A binder at this site had to cover an oily patch while satisfying the polar groups around it. The target, an ABM domain-containing protein from Bacillales, presented aromatic and aliphatic side chains on its helices and strands, interspersed with amides and charges that are costly to strip of water without supplying a partner.

Target sequence: MFVKVYQYHIQKNKVDEYLAIQEKASEIYGRHLDFHTMYLNSKDDATKWIEISRYKDENEYQKSMDMINQQEEIQELFKAFQSLLVTDKSEISEEDFIEKKEKYTF

Starting nanobody: EVQLVESGGGLVQAGGSLRLFCAASGFTVSTSNIAWLRQAPGKRREWVALIWTNGKTSYADSVKDRFTISRDNAKNTVSLQMNSLKPEDTAIYFCARVRGLYFSLWGQGTQVTVSS

Numbering ran sequentially along each chain, without an antibody scheme. All structures and effects were computed, by comparing predicted interfaces, and none was measured. In each round, a script made substitutions in the incumbent, the leading nanobody at that point.

## Round 1: W52S

W52, in the binder's CDR2, lay against target Q75, F78 and K79. Replacing it with serine was predicted to diminish binding. Serine reached only Q75, and although binder N33 gained contact with target N69, the broad indole surface was probably missed.

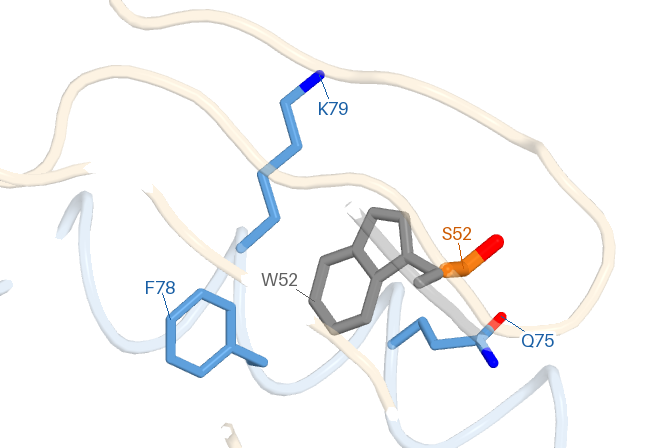
W52S beside target Q75, F78 and K79, with the old side chain gray, the new one orange and target residues blue. Dashes in these pictures mark polar contacts in a single prediction; only those that persist from model to model count as bonds in the text.

## Round 2: L50Y/R99N/G100S

L50 in CDR2 touched target F78. In CDR3, R99 engaged target Q62 and M65 and formed a salt bridge with D66, while the G100 backbone hydrogen-bonded to N69. Predicted affinity rose, and this variant became the incumbent.

Y50 spanned target F78 and K79, N99 bonded to N69, and S100 kept the backbone bond while adding a hydrogen bond to Y29. These gains apparently outweighed losing the arginine contacts and a bond from binder Y102 to target Q22, though no single substitution could be credited.

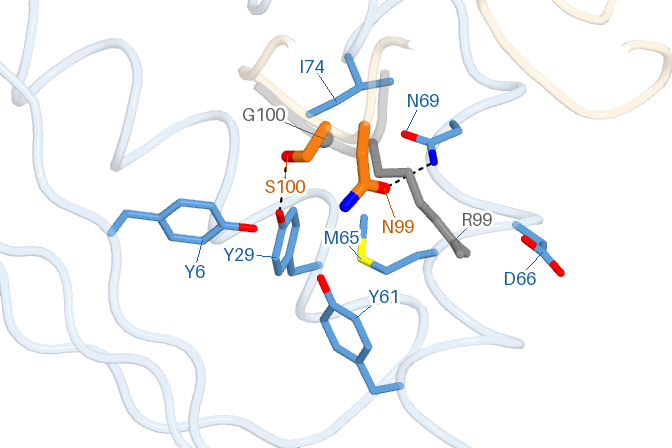
R99N/G100S near target Y29, M65, D66 and N69.

## Round 3: L101I/Y102H/F103K

These CDR3 residues covered the hydrophobic patch: L101 met target I74, L77 and F81, Y102 met Y6, Y8, F81, I92 and E51, and F103 met F78 and Q82. Together the substitutions were predicted to impair binding severely. No reliable complex emerged, perhaps because polar and charged groups had replaced aromatic ones on a nonpolar surface.

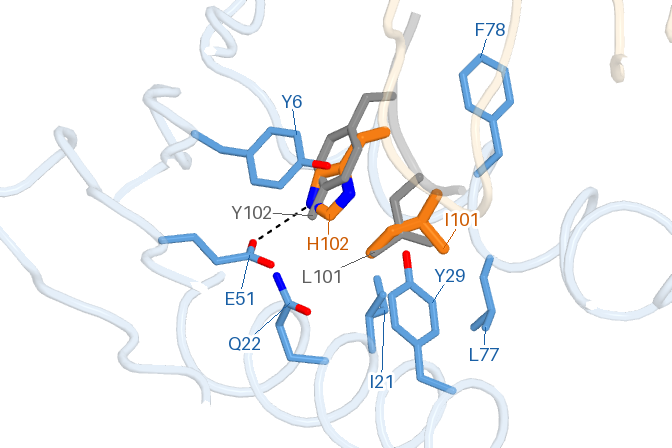
L101I/Y102H with target Y6, E51, L77 and F78.

## Round 4: Y102F

The binder's Y102 nestled among target Y6, Y8, F81 and I92, its hydroxyl bonded to E51. Removing that hydroxyl was predicted to be harmless but brought no gain, so tyrosine stayed. Phenylalanine kept the packing without the bond, suggesting that the ring mattered more.

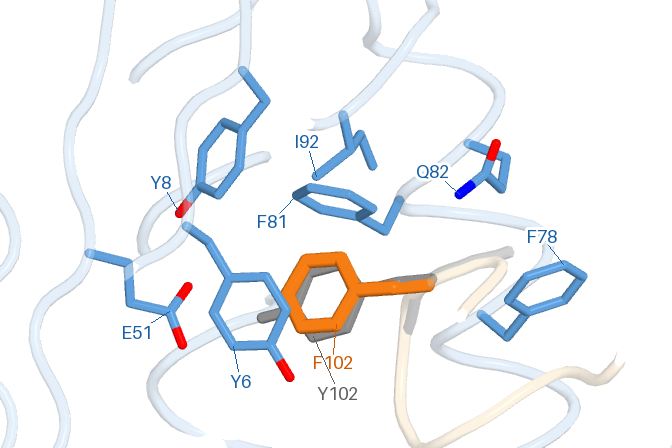
Y102F among target Y6, Y8, E51, F81 and I92.

## Round 5: Y102M

Methionine next replaced the same tyrosine, with its aromatic neighbours and its bond to target E51. Predicted affinity fell. M102 touched the same residues as phenylalanine had, so contacts alone did not explain the difference; a flat, rigid ring may have filled the space better than a flexible chain.

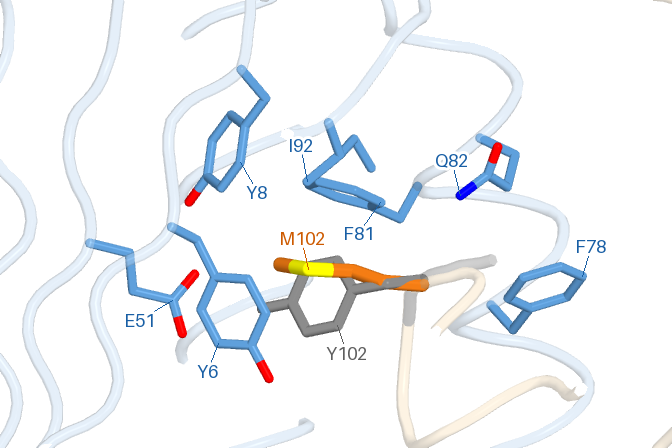
Y102M among target Y6, Y8, E51, F81 and I92.

## Round 6: T53Y

T53 in CDR2 rested against target Q70. Tyrosine left predicted binding essentially unchanged and was not retained. It bonded to the Q70 backbone and reached Q71, but binder Y102 lost touch with target Y8, so gains and losses may have cancelled.

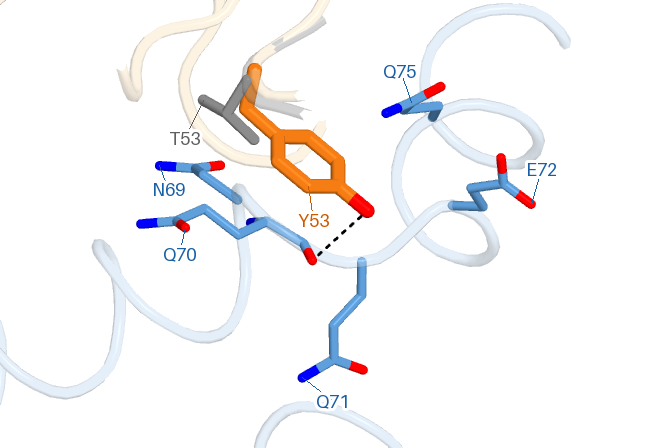
T53Y beside target Q70 and Q71.

## Round 7: S100D

The binder's S100 bonded to target Y29 through its side chain and to N69 through its backbone. Aspartate was predicted to be very harmful. Both bonds persisted, and binder N99 even gained contact with target M65, so the contacts offered no explanation. The cost of partly burying a negative charge was a plausible cause.

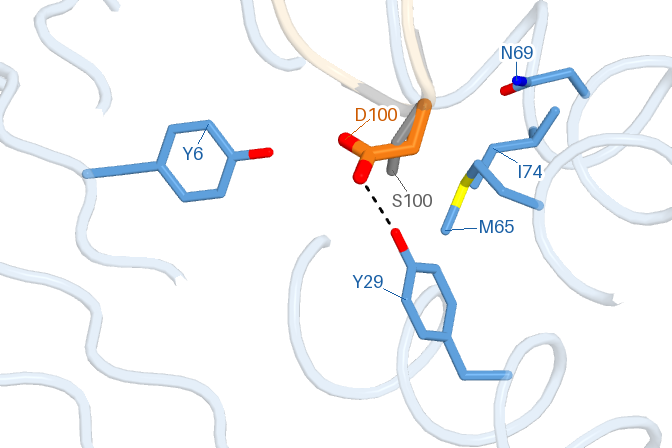
S100D near target Y29, M65 and N69.

## Round 8: V98I/S100L/L101V

In CDR3, V98 touched target F78, S100 bonded to Y29 and N69, and L101 lay against I74, L77 and F81. The combination was predicted to impair binding. I98 still met F78, V101 added F78 to its neighbours, and L100 contacted Y29, M65 and I68 but could not hydrogen-bond to Y29. That loss, or the shorter side chain at 101, may have been responsible.

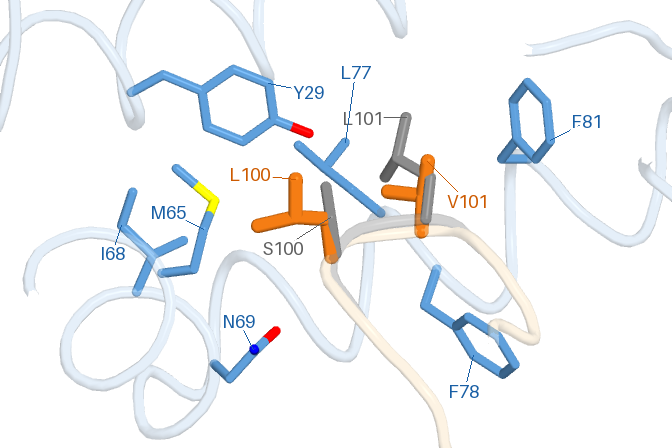
S100L/L101V with target Y29, M65, I68, L77 and F81.

## Round 9: Y50F/V98D/Y102W

Binder Y50 and V98 both leaned on target F78, Y50 also reaching K79, while Y102 sat between Y6, Y8, F81 and I92. Predicted affinity fell sharply, and the model could not place the nanobody with confidence. A carboxylate against F78 or an oversized ring at 102 could each have contributed.

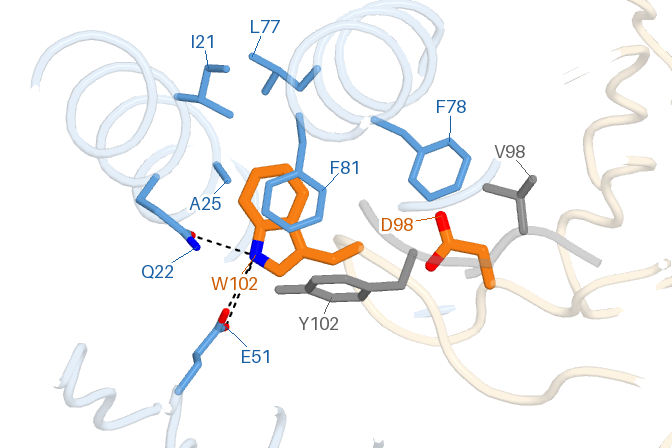
V98D/Y102W with target E51, L77, F78 and F81.

## Round 10: N33Q/T53N/K56Y

N33 in CDR1 bonded to the backbone of target N69; in CDR2, T53 touched Q70 and K56 formed a salt bridge with E72. These substitutions were predicted to diminish binding greatly. Q33 kept the backbone bond and N53 added one to Q75, but Y56 only grazed E72, and binder W52 lost target K79. The missing salt bridge was a likely contributor, though it was not tested alone.

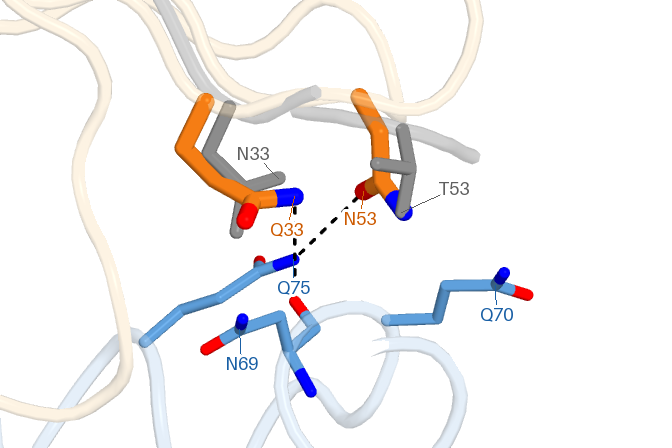
N33Q/T53N beside target N69, Q70 and Q75.

## Round 11: V98I

The binder's V98, in contact with target F78, was now changed by itself. Isoleucine was predicted to boost binding and was carried forward. It still met F78, while binder N33 gained packing and a hydrogen bond with target Q75. The extra carbon may have tightened the fit, and the result suggested that the loss in round 8 came from the accompanying substitutions.

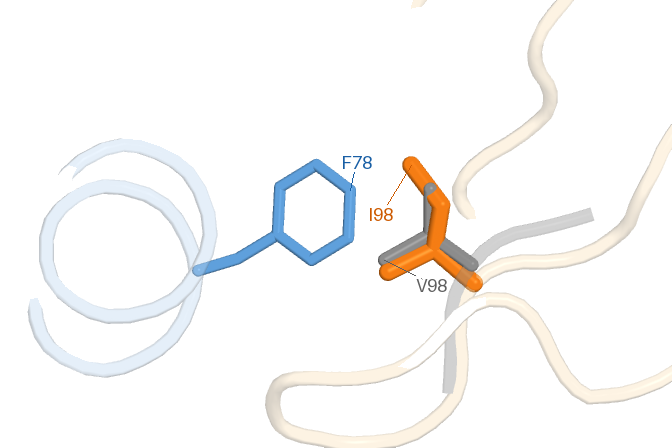
V98I against target F78.

## Round 12: N33I/N99E/Y102R

Binder N33 bonded to target N69 and Q75, N99 to Y61 and N69, and Y102 to E51 from within its hydrophobic surroundings. The variant was predicted to be highly harmful and yielded no dependable binding geometry. Removing neutral hydrogen-bonding groups while introducing charges, one among aromatic rings, probably exceeded what the interface could accommodate.

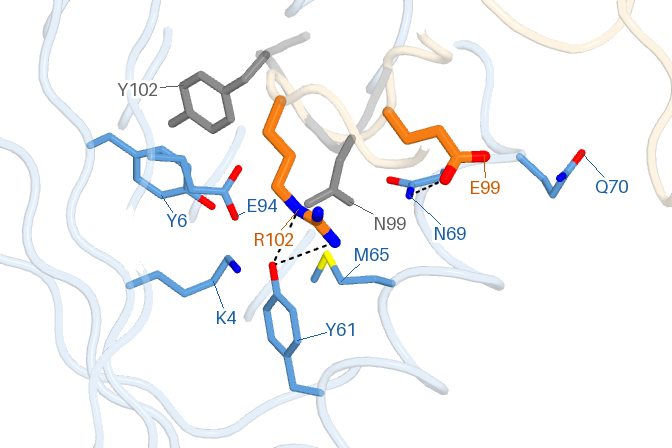
N99E/Y102R with target Y6, Y61, M65 and N69.

## Round 13: Y50I/W52Q/N99W

The binder's Y50 and W52 both covered target F78, W52 extending to Q75 and K79, and N99 bonded to Y61 and N69. Here predicted affinity fell steeply, leaving the arrangement of the complex uncertain. Loss of both CDR2 rings was a plausible reason, consistent with round 1, although tryptophan might also have crowded position 99.

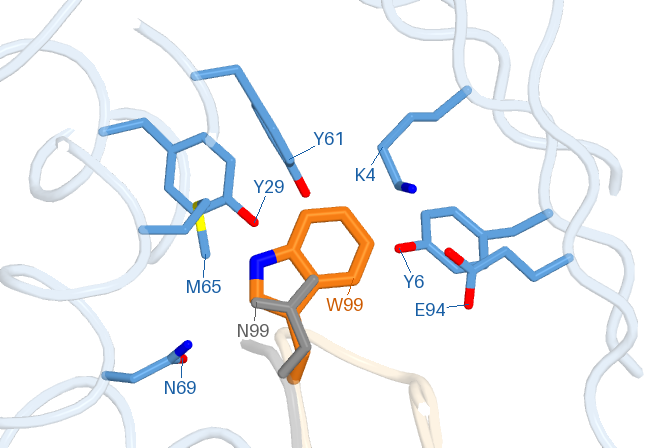
N99W, laid onto the earlier design's pose, near target Y61, M65 and N69.

## Round 14: N33A

N33 linked CDR1 to the backbone of target N69 and to Q75. Truncating it was predicted to impair binding. Alanine made no lasting contact with the target, which suggested that the amide had been a useful polar anchor.

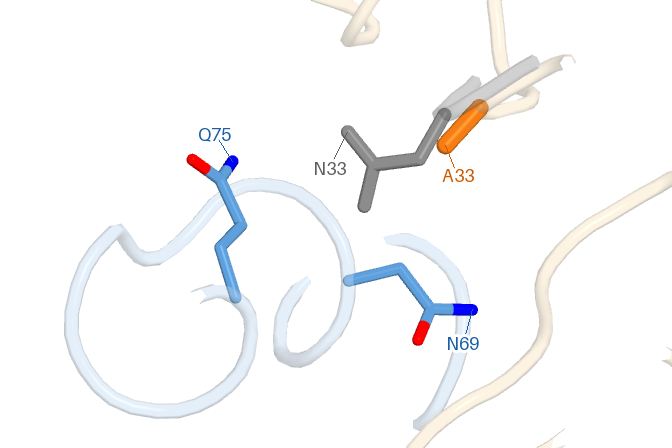
N33A beside target N69 and Q75.

## Round 15: Y50I/S100T/L101F

Binder Y50 touched target F78, S100 bonded to Y29 and N69, and L101 lay on L77 and F81. Predicted affinity fell with this set. Yet I50 kept F78, T100 preserved serine's bonds and added I74, and F101 extended to I21, A25 and F78. The contacts did not account for the decline; extra bulk in CDR3 or the lost ring at 50 might have worsened the fit.

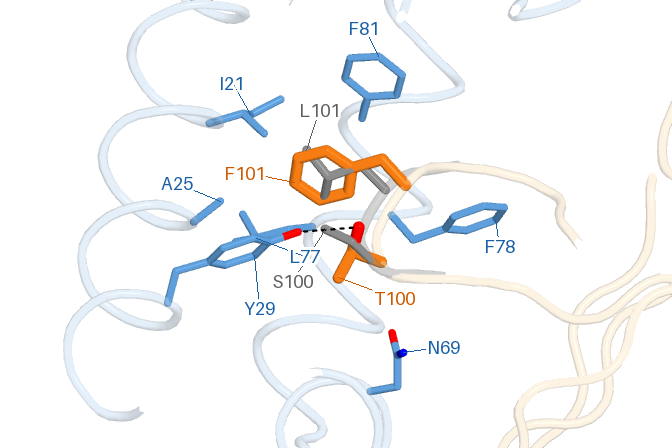
S100T/L101F with target I21, A25, Y29, L77 and F81.

## Round 16: S58D

S58 in CDR2 had no persistent partner on the target. Aspartate was predicted to be helpful and entered the incumbent. D58 lay against target K79 and formed a salt bridge with it. Unlike the aspartate at 100, this one found a complementary charge, which probably explained the benefit.

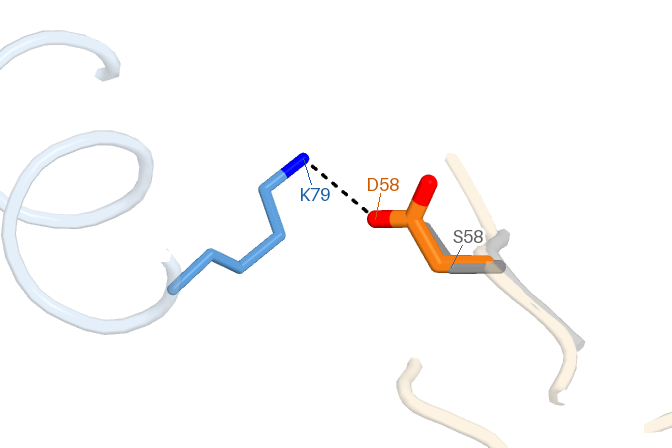
S58D beside target K79.

## Round 17: Y50F/S100V/S104N

Binder Y50 contacted target F78 and K79, S100 bonded to Y29 and N69, and S104 in CDR3 only brushed E94. The substitutions were predicted to diminish binding. F50 and N104 kept the same neighbours, whereas V100 touched Y29 and I68 but lost the Y29 hydrogen bond. Elsewhere, contacts shifted: binder W52 lost target K79, and N54 replaced T53 in bonding to Q75. The missing serine hydroxyl may have mattered, but its effect was not isolated.

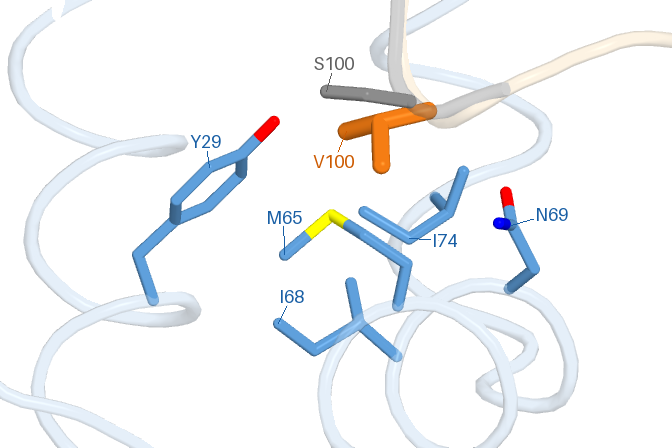
S100V near target Y29, I68 and N69.

## The resulting design

The best design, from round 16, carried L50Y/S58D/V98I/R99N/G100S. Its interface was modelled with confidence, and its predicted binding was far stronger than that of the starting nanobody.

Final sequence: EVQLVESGGGLVQAGGSLRLFCAASGFTVSTSNIAWLRQAPGKRREWVAYIWTNGKTDYADSVKDRFTISRDNAKNTVSLQMNSLKPEDTAIYFCARINSLYFSLWGQGTQVTVSS

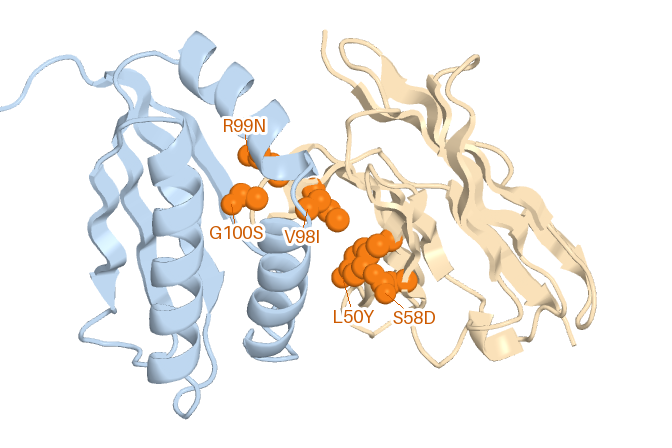
The final complex, with the target pale blue, the binder pale orange and side chains differing from the start as orange spheres.

The predictions favored a hydrophobic centre built around target F78 and F81: tryptophan at binder position 52, isoleucine at 98, and tyrosine or phenylalanine at 102. Y50, L101 and F103 completed this surface, although they were varied only in combination. Beside it, the favored designs had small, neutral hydrogen-bonding residues, with N33 facing target N69 and Q75, N99 facing Y61 and N69, and S100 facing Y29.

Charges were favored where they met an opposite charge, as binder D58 did with target K79. Binder K56 and framework R45 likewise paired with target E72 and E91, though their separate contributions remained unknown. The predictions argued against truncating 33 or 52, giving up the ring at 102, or placing an acid at 100, and every variant with a side chain larger than serine at 100 fared worse.